# Designing a minibinder for a Sphingomonadaceae STAS domain-containing protein

Target sequence: MPIRLFKRKAVLSGEVDVETAETLHAWLIEAPGRTIDLGGCTHIHPACVQVVLASGAPVLALPADADLHGWLAPLFSPD

Starting binder: MSREEVRRLYLEFLARLIEENGGFSGVDFDAIDEFIEGMSREELRELAELMRRNAELLERSAGGNEEMRRHIRGMRRVVEFMERKLA

The two are predicted to dock like this:
């Protein structure tokens, strides 16, 4: 499964596609205070990146892949 | 409007786009027009401003990621459409 949902954390892994973005979106709007872990991702569809960015949810981890990390880090660094 | 309110509006808009088009890749402007028709001008302005800022951020970080660049191009078209409605 490219996504595992815990009470207050979503863990994404592998290839995260548009259907996964729909799942994450629905989960994020159910309740506030939720967080996201992208550490296991090898690919992330742009729609999913947009859902995470728009939600304002904290991102606990970024992918280990250097290319993914490089372009995701500026989006989700602490402000 | 608060930042949280604008974010929720954006998430609702994204849900519509993802369901219909898989995001910004194949934008159906009739569907977008229907969605924004229900917004106040303040809501539309706030959403367009947030989306423009996010598009600029994504563009700076995307580098050579062609999938993301195509997504950003669609996003900019939607922002321009919304801004024309505000004019």

All structures are computed, and every change in binding reflects a model's assessment of the interface, not a measurement.

## 1. Y10M+A15G+N65L+H71E

In the starting binder, Tyr10 and His71 hydrogen-bond to the target's Gln50, Ala15 rests against its His25, and Asn65 grazes its Trp71. With these four mutations, predicted binding improves greatly, and the mutant becomes the parent sequence.

Met10 gives up its hydrogen bond, Gly15 only brushes His25, and Glu71 keeps a bond to Gln50. Leu65 now lies against the target's Trp71, a nonpolar pairing that may contribute to the gain.

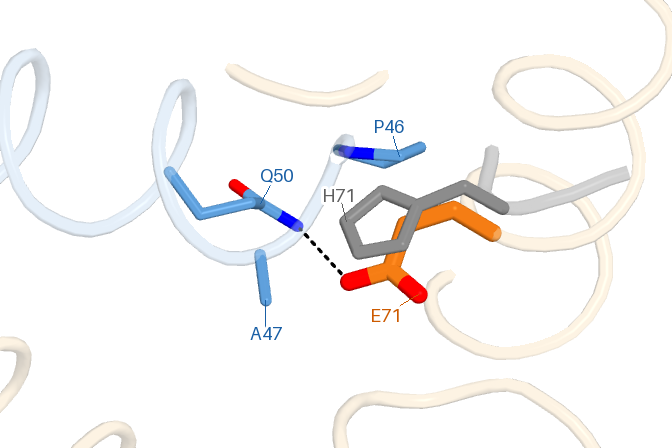
H71E near the target's Pro46, Ala47 and Gln50, with the old side chain gray, the new one orange and target residues blue. Each close-up shows one of several predicted models, with close polar atoms joined by dashes; the text goes by what most predictions agree on, which may be fewer bonds.

## 2. M10F+N54V

The binder's Met10 and Asn54 contact the target's Ala54 and Leu53, respectively. Relative to the parent sequence, M10F+N54V is predicted to bind worse.

Phe10 still meets Ala54, but Val54 scarcely reaches Leu53. The target's Gln50 loses its hydrogen bond to Glu71 and its contact with Met75, which may explain the decline.

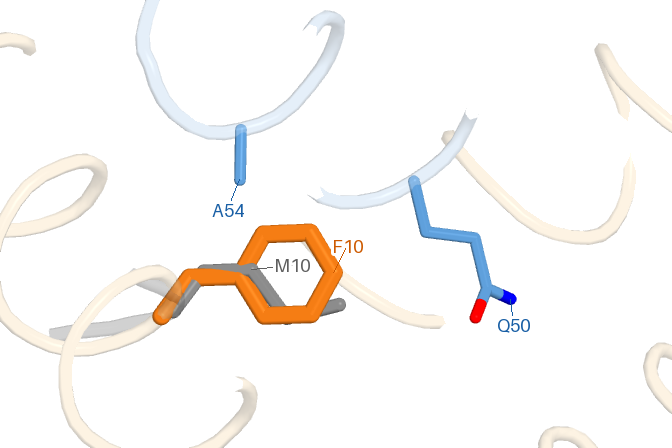
M10F beside the target's Gln50 and Ala54.

## 3. E19R+M82I

The binder's Glu19 skims the target's Glu22, while Met82 has no lasting target contact. The mutations tighten the predicted hold, and both are carried forward.

Arg19 settles against Glu22, plausibly replacing repulsion with attraction. Ile82 stays off the interface, and the binder's Ala62 gains contact with the target's Trp71.

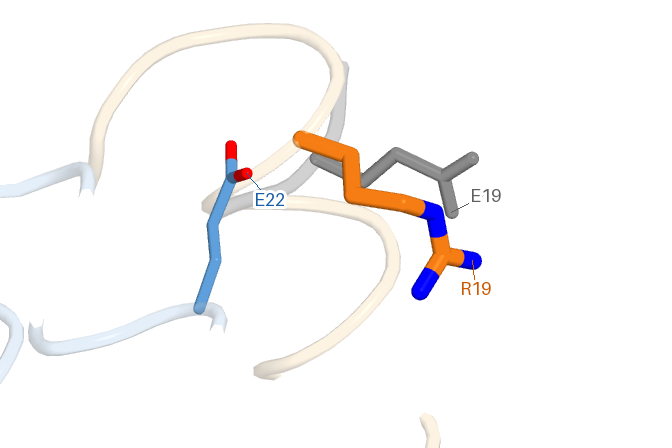
E19R beside the target's Glu22.

## 4. N54M+E66P

The binder's Asn54 lies against the target's Leu53, and Glu66 has no steady partner on the target. For this pair, modelled binding worsens.

Met54 spreads across the target's Gln50, Leu53 and Ala54, but Glu71 loses its hydrogen bond to Gln50. The longer side chain may disturb that polar contact.

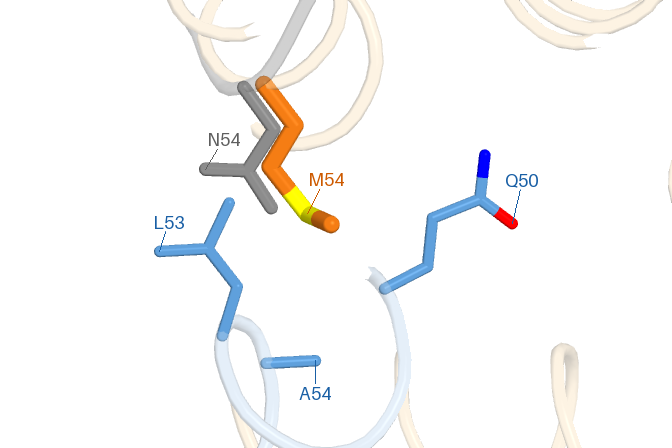
N54M with the target's Gln50, Leu53 and Ala54.

## 5. L11V+E12H+L14I+R19Q

On the binder's first helix, Leu11 contacts the target's Ala54 and Ser55 and has a backbone hydrogen bond with His25. Glu12 grazes His25, Leu14 meets Gln50, and Arg19 meets Glu22. The mutant is expected to bind far worse than the parent sequence.

Val11 and Ile14 keep their partners, His12 reaches the target's Ile29, and Gln19 largely leaves Glu22. Losing the positive charge may hurt, as may β-branched residues in a helix.

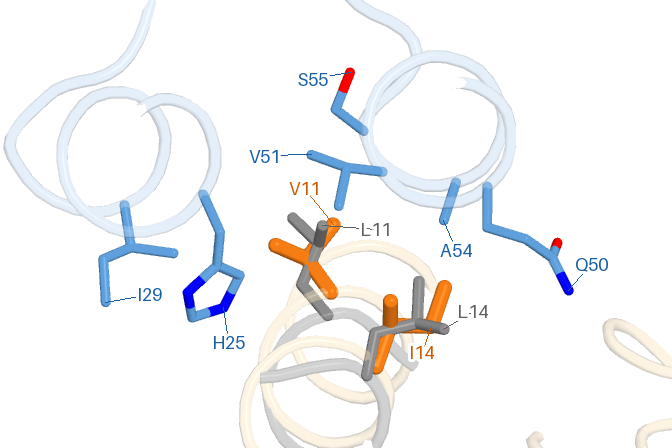
L11V and L14I facing the target's His25, Ile29, Gln50, Val51, Ala54 and Ser55.

## 6. R7V+R8W+L11Q+L58V

The binder's Arg7 and Arg8 touch the target only lightly, whereas Leu11 covers the target's Ala54 and Ser55, and Leu58 its Leu75. The computed hold becomes much looser.

Gln11 trades Ala54 and Ser55 for Ile29, Val58 keeps Leu75, and Glu71 loses its bond to Gln50. A polar side chain probably suits Leu11's site poorly.

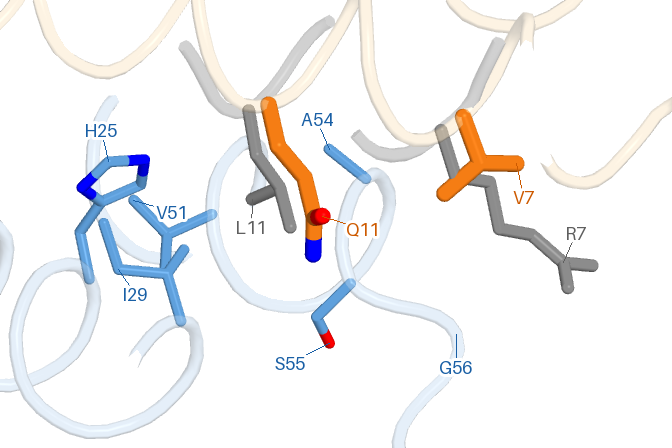
L11Q and R7V near the target's His25, Ile29, Val51, Ala54, Ser55 and Gly56.

## 7. N54M+S61A

The binder's Asn54 contacts the target's Leu53, and Ser61 sits against its Trp71, Pro74 and Leu75. Here predicted binding worsens sharply.

Met54 again reaches Gln50, and again the Glu71 hydrogen bond disappears. Both Ala61 and Ala62 lose the target's Trp71, so either mutation could be responsible.

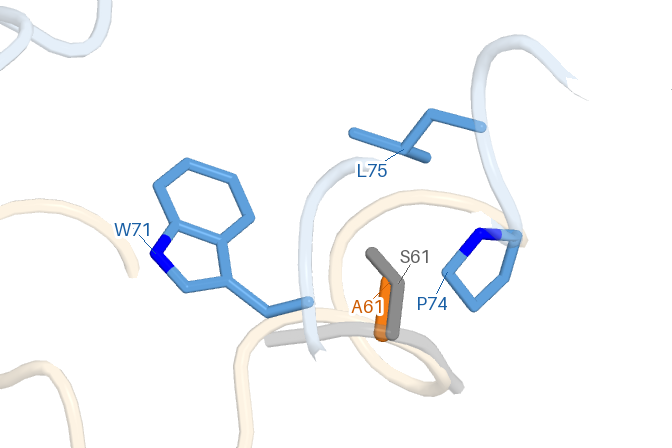
S61A beside the target's Trp71, Pro74 and Leu75.

## 8. S61N+E67R

The binder's Ser61 adjoins the target's Trp71, Pro74 and Leu75, while Glu67 hydrogen-bonds to its His43 and contacts Pro46. Compared with the parent sequence, this mutant is predicted to bind far worse.

Asn61 retains only Pro74, suggesting a poor fit to this nonpolar patch. Arg67 keeps both contacts, although the reversed charge may be unfavorable.

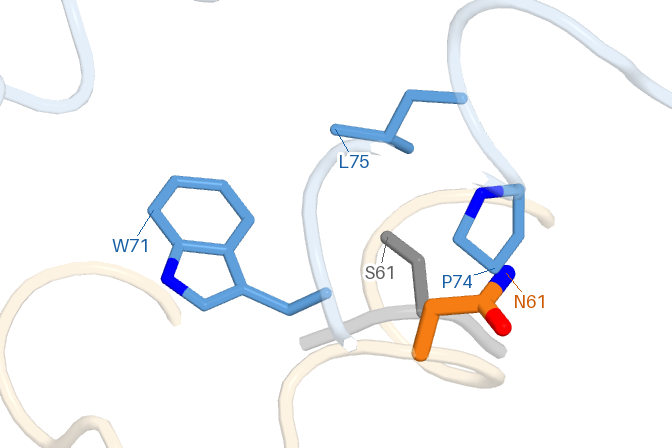
S61N beside the target's Trp71, Pro74 and Leu75.

## 9. R8S+L14N+F24Y+E71Q

The binder's Leu14, Phe24 and Glu71 all meet the target's Gln50, and Arg8 brushes its Ile29. The predicted effect is a much looser hold.

The model cannot place this binder reliably, so its contacts are unknown. Altering three neighbors of Gln50 together may disrupt that site.

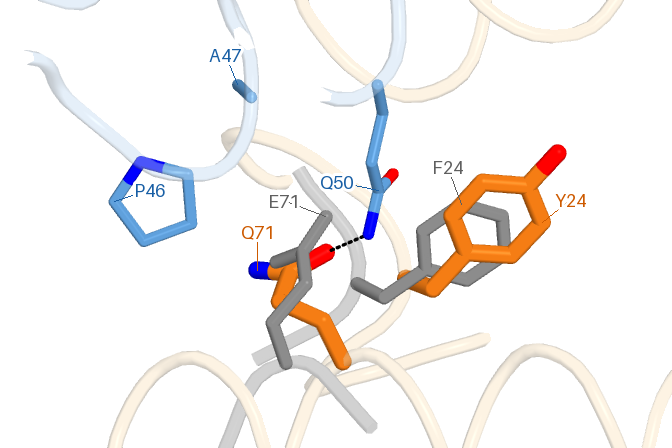
E71Q and F24Y with the target's Pro46, Ala47 and Gln50.

## 10. E12D+S61A+L65N+E66P

The binder's Ser61 and Leu65 both contact the target's Trp71, Glu12 skims its His25, and Glu66 lies off the interface. Modelled binding improves, and this mutant becomes the parent sequence.

Ala61 keeps Pro74 and Leu75 but leaves Trp71, which Asn65 only grazes. The contacts do not explain the gain, though Pro66 might stabilize the start of the binder's fourth helix. Since S61A and E66P are tolerated here, suspicion in mutants 4 and 7 falls on N54M.

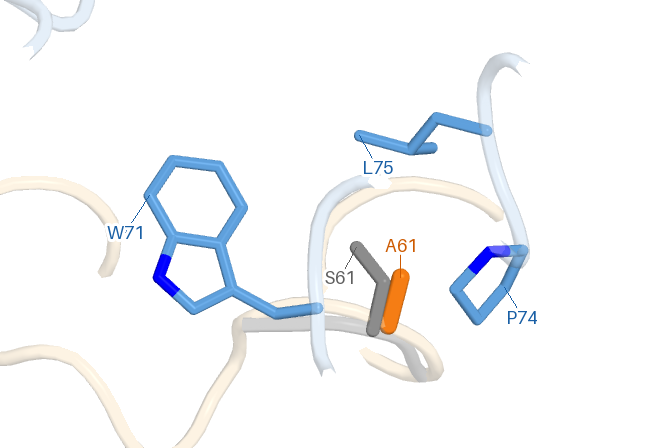
S61A with the target's Trp71, Pro74 and Leu75.

## 11. L11Q+D12E+L58M+E67M

The binder's Leu11 contacts the target's Ala54 and Ser55, Asp12 brushes His25, Leu58 meets Leu53 and Leu75, and Glu67 bonds to His43. The mutant is expected to bind worse than the parent sequence.

Gln11 again leaves Ser55 and reaches Ile29, while Met58 adds Gln50. Met67 touches the target's His45 and Pro46 but forfeits the His43 bond, a loss the added packing may not repay.

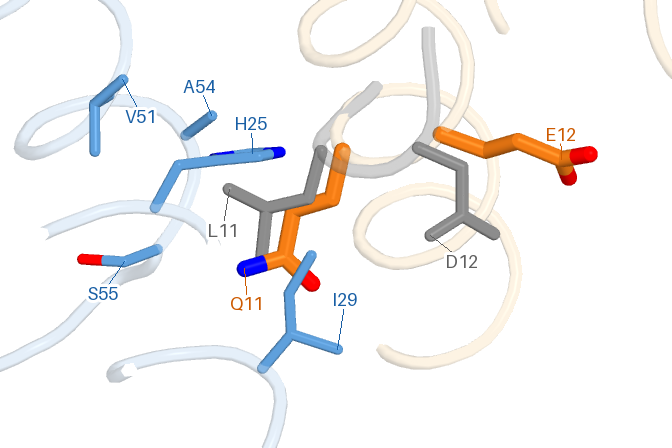
L11Q and D12E near the target's His25, Ile29, Val51, Ala54 and Ser55.

## 12. I18E+F24Q+A61R+E67I

The binder's Ile18 rests against the target's Glu22 and Ala47, Phe24 against Gln50, and Ala61 against Pro74 and Leu75; Glu67 bonds to His43. The computed hold loosens greatly.

No dependable bound arrangement emerges. Likely causes include making three nonpolar contacts polar and placing Glu18 near the like-charged Glu22.

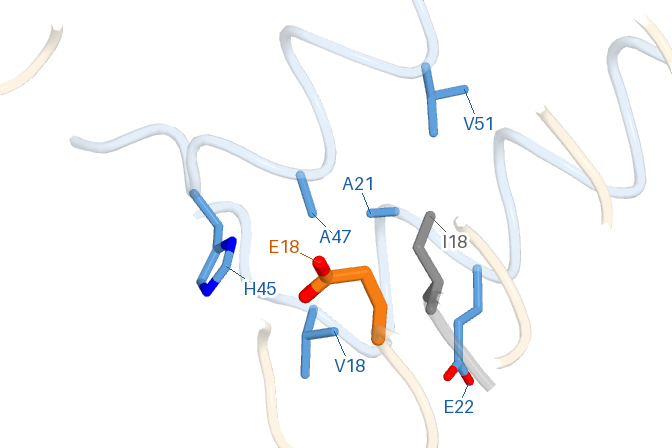
I18E among the target's Val18, Ala21, Glu22, His45, Ala47 and Val51.

## 13. N54M+L57K

The binder's Asn54 and Leu57 contact the target's Leu53 and Leu75, respectively. With these two mutations, predicted binding worsens.

Lys57 still touches Leu75. Met54 once more reaches Gln50 as Glu71 loses contact with it, suggesting that the two compete.

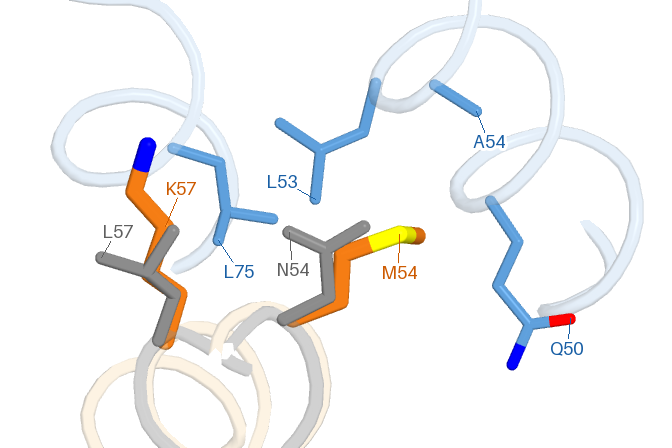
N54M and L57K with the target's Gln50, Leu53, Ala54 and Leu75.

## 14. E67Q+E71W

The binder's Glu67 and Glu71 flank the target's Pro46 and hydrogen-bond to its His43 and Gln50, respectively. Relative to the parent sequence, E67Q+E71W is predicted to bind worse.

Both bonds survive, and the new tryptophan also reaches the target's His45 and Ala47. However, Phe24 loses Gln50 and Leu58 loses Leu53. The bulky ring may displace them, or the lost negative charges may matter.

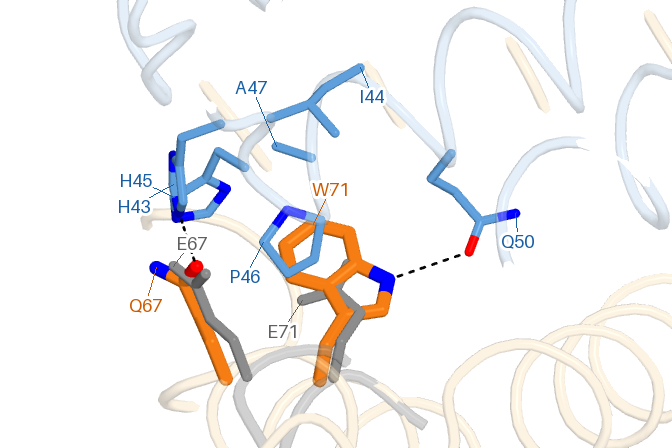
E71W and E67Q beside the target's His43, Ile44, His45, Pro46, Ala47 and Gln50.

## 15. N21S+L50V+G64H+N65L

The binder's Asn21, Leu50 and Gly64 make no persistent target contact, and Asn65 grazes the target's Trp71. The predicted hold tightens, and all four mutations are carried forward.

Leu65 again lies against Trp71, which His64 brushes, while Arg19 loses the target's Glu22. Covering the indole ring may help, although mutant 10 shows that leucine is not essential.

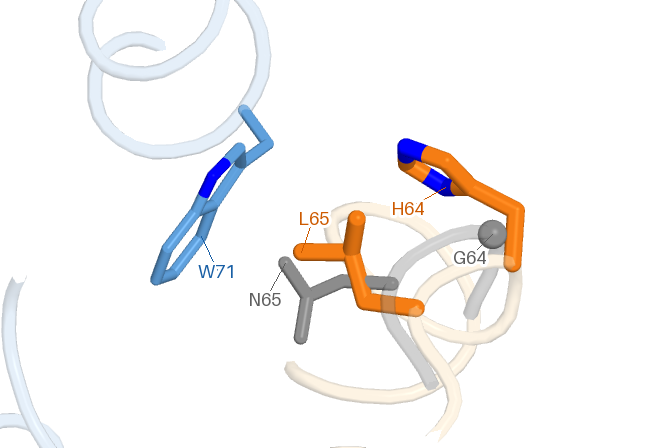
N65L and G64H beside the target's Trp71.

## 16. N54S+L57Y+A61K+H64Y

The binder's Asn54 contacts the target's Leu53 and Ala61 its Leu75, while Leu57 skims Leu75 and His64 skims Trp71. Modelled binding worsens greatly.

Tyr57 hydrogen-bonds to the backbone of the target's Pro74 and Leu75, and Lys61 forms a salt bridge with its Asp79. Yet Ser54 leaves Leu53, and the binder's Met68 loses Val49. These exposed polar bonds may be worth less than the lost packing.

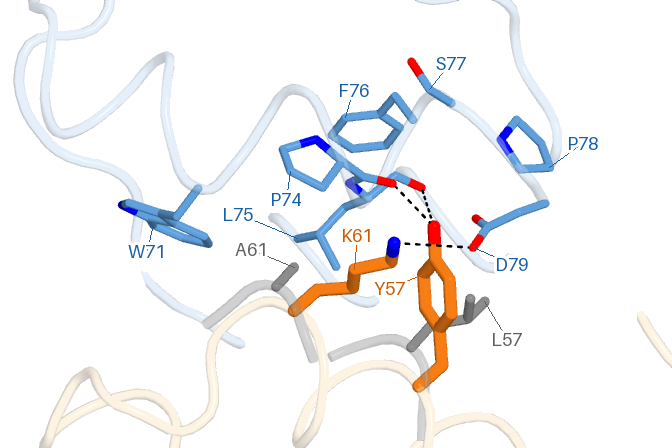
A61K and L57Y beside the target's Trp71 and residues Pro74 through Asp79.

## What the target wants from a binder

Mutant 15 is the best design, with a confidently modelled interface and far better predicted binding than the starting binder.

Final sequence: MSREEVRRLMLDFLGRLIRESGGFSGVDFDAIDEFIEGMSREELRELAEVMRRNAELLERAAGHLPEMRREIRGMRRVVEFIERKLA

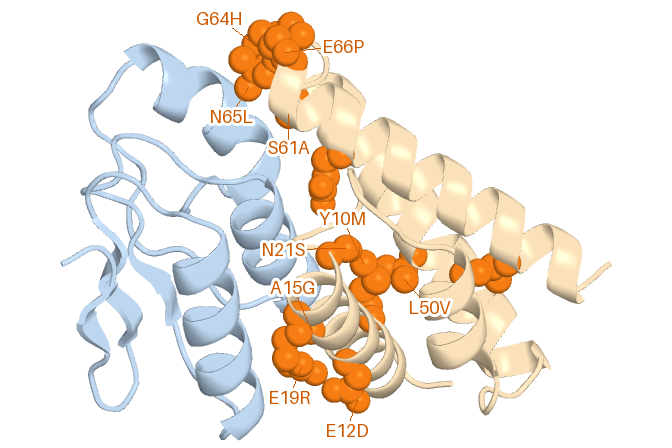
The final complex, with the target pale blue, the binder pale orange and side chains that differ from the start as orange spheres.

Because the mutations come in groups, preferences at single positions are inferences. The predictions favor surrounding the target's Gln50 with the binder's nonpolar Leu14, Phe24 and Met75, plus a hydrogen bond from Glu71. A second acidic residue, Glu67, bonds to the target's His43.

Nonpolar side chains carry most of the rest. The binder's Leu11 covers the target's Ala54 and Ser55, Ile18 its Glu22 and Ala47, Leu58 its Leu53 and Leu75, and Met68 its Pro46, Val49 and Trp71. Binder position 61 favors a small residue, position 54 asparagine, and position 65 possibly leucine.

The predictions discourage methionine at binder position 54, larger polar residues at 61, and replacing Leu11 or Glu67. Added contacts tend not to pay when they disturb the existing ones around the target's Gln50 and Leu53.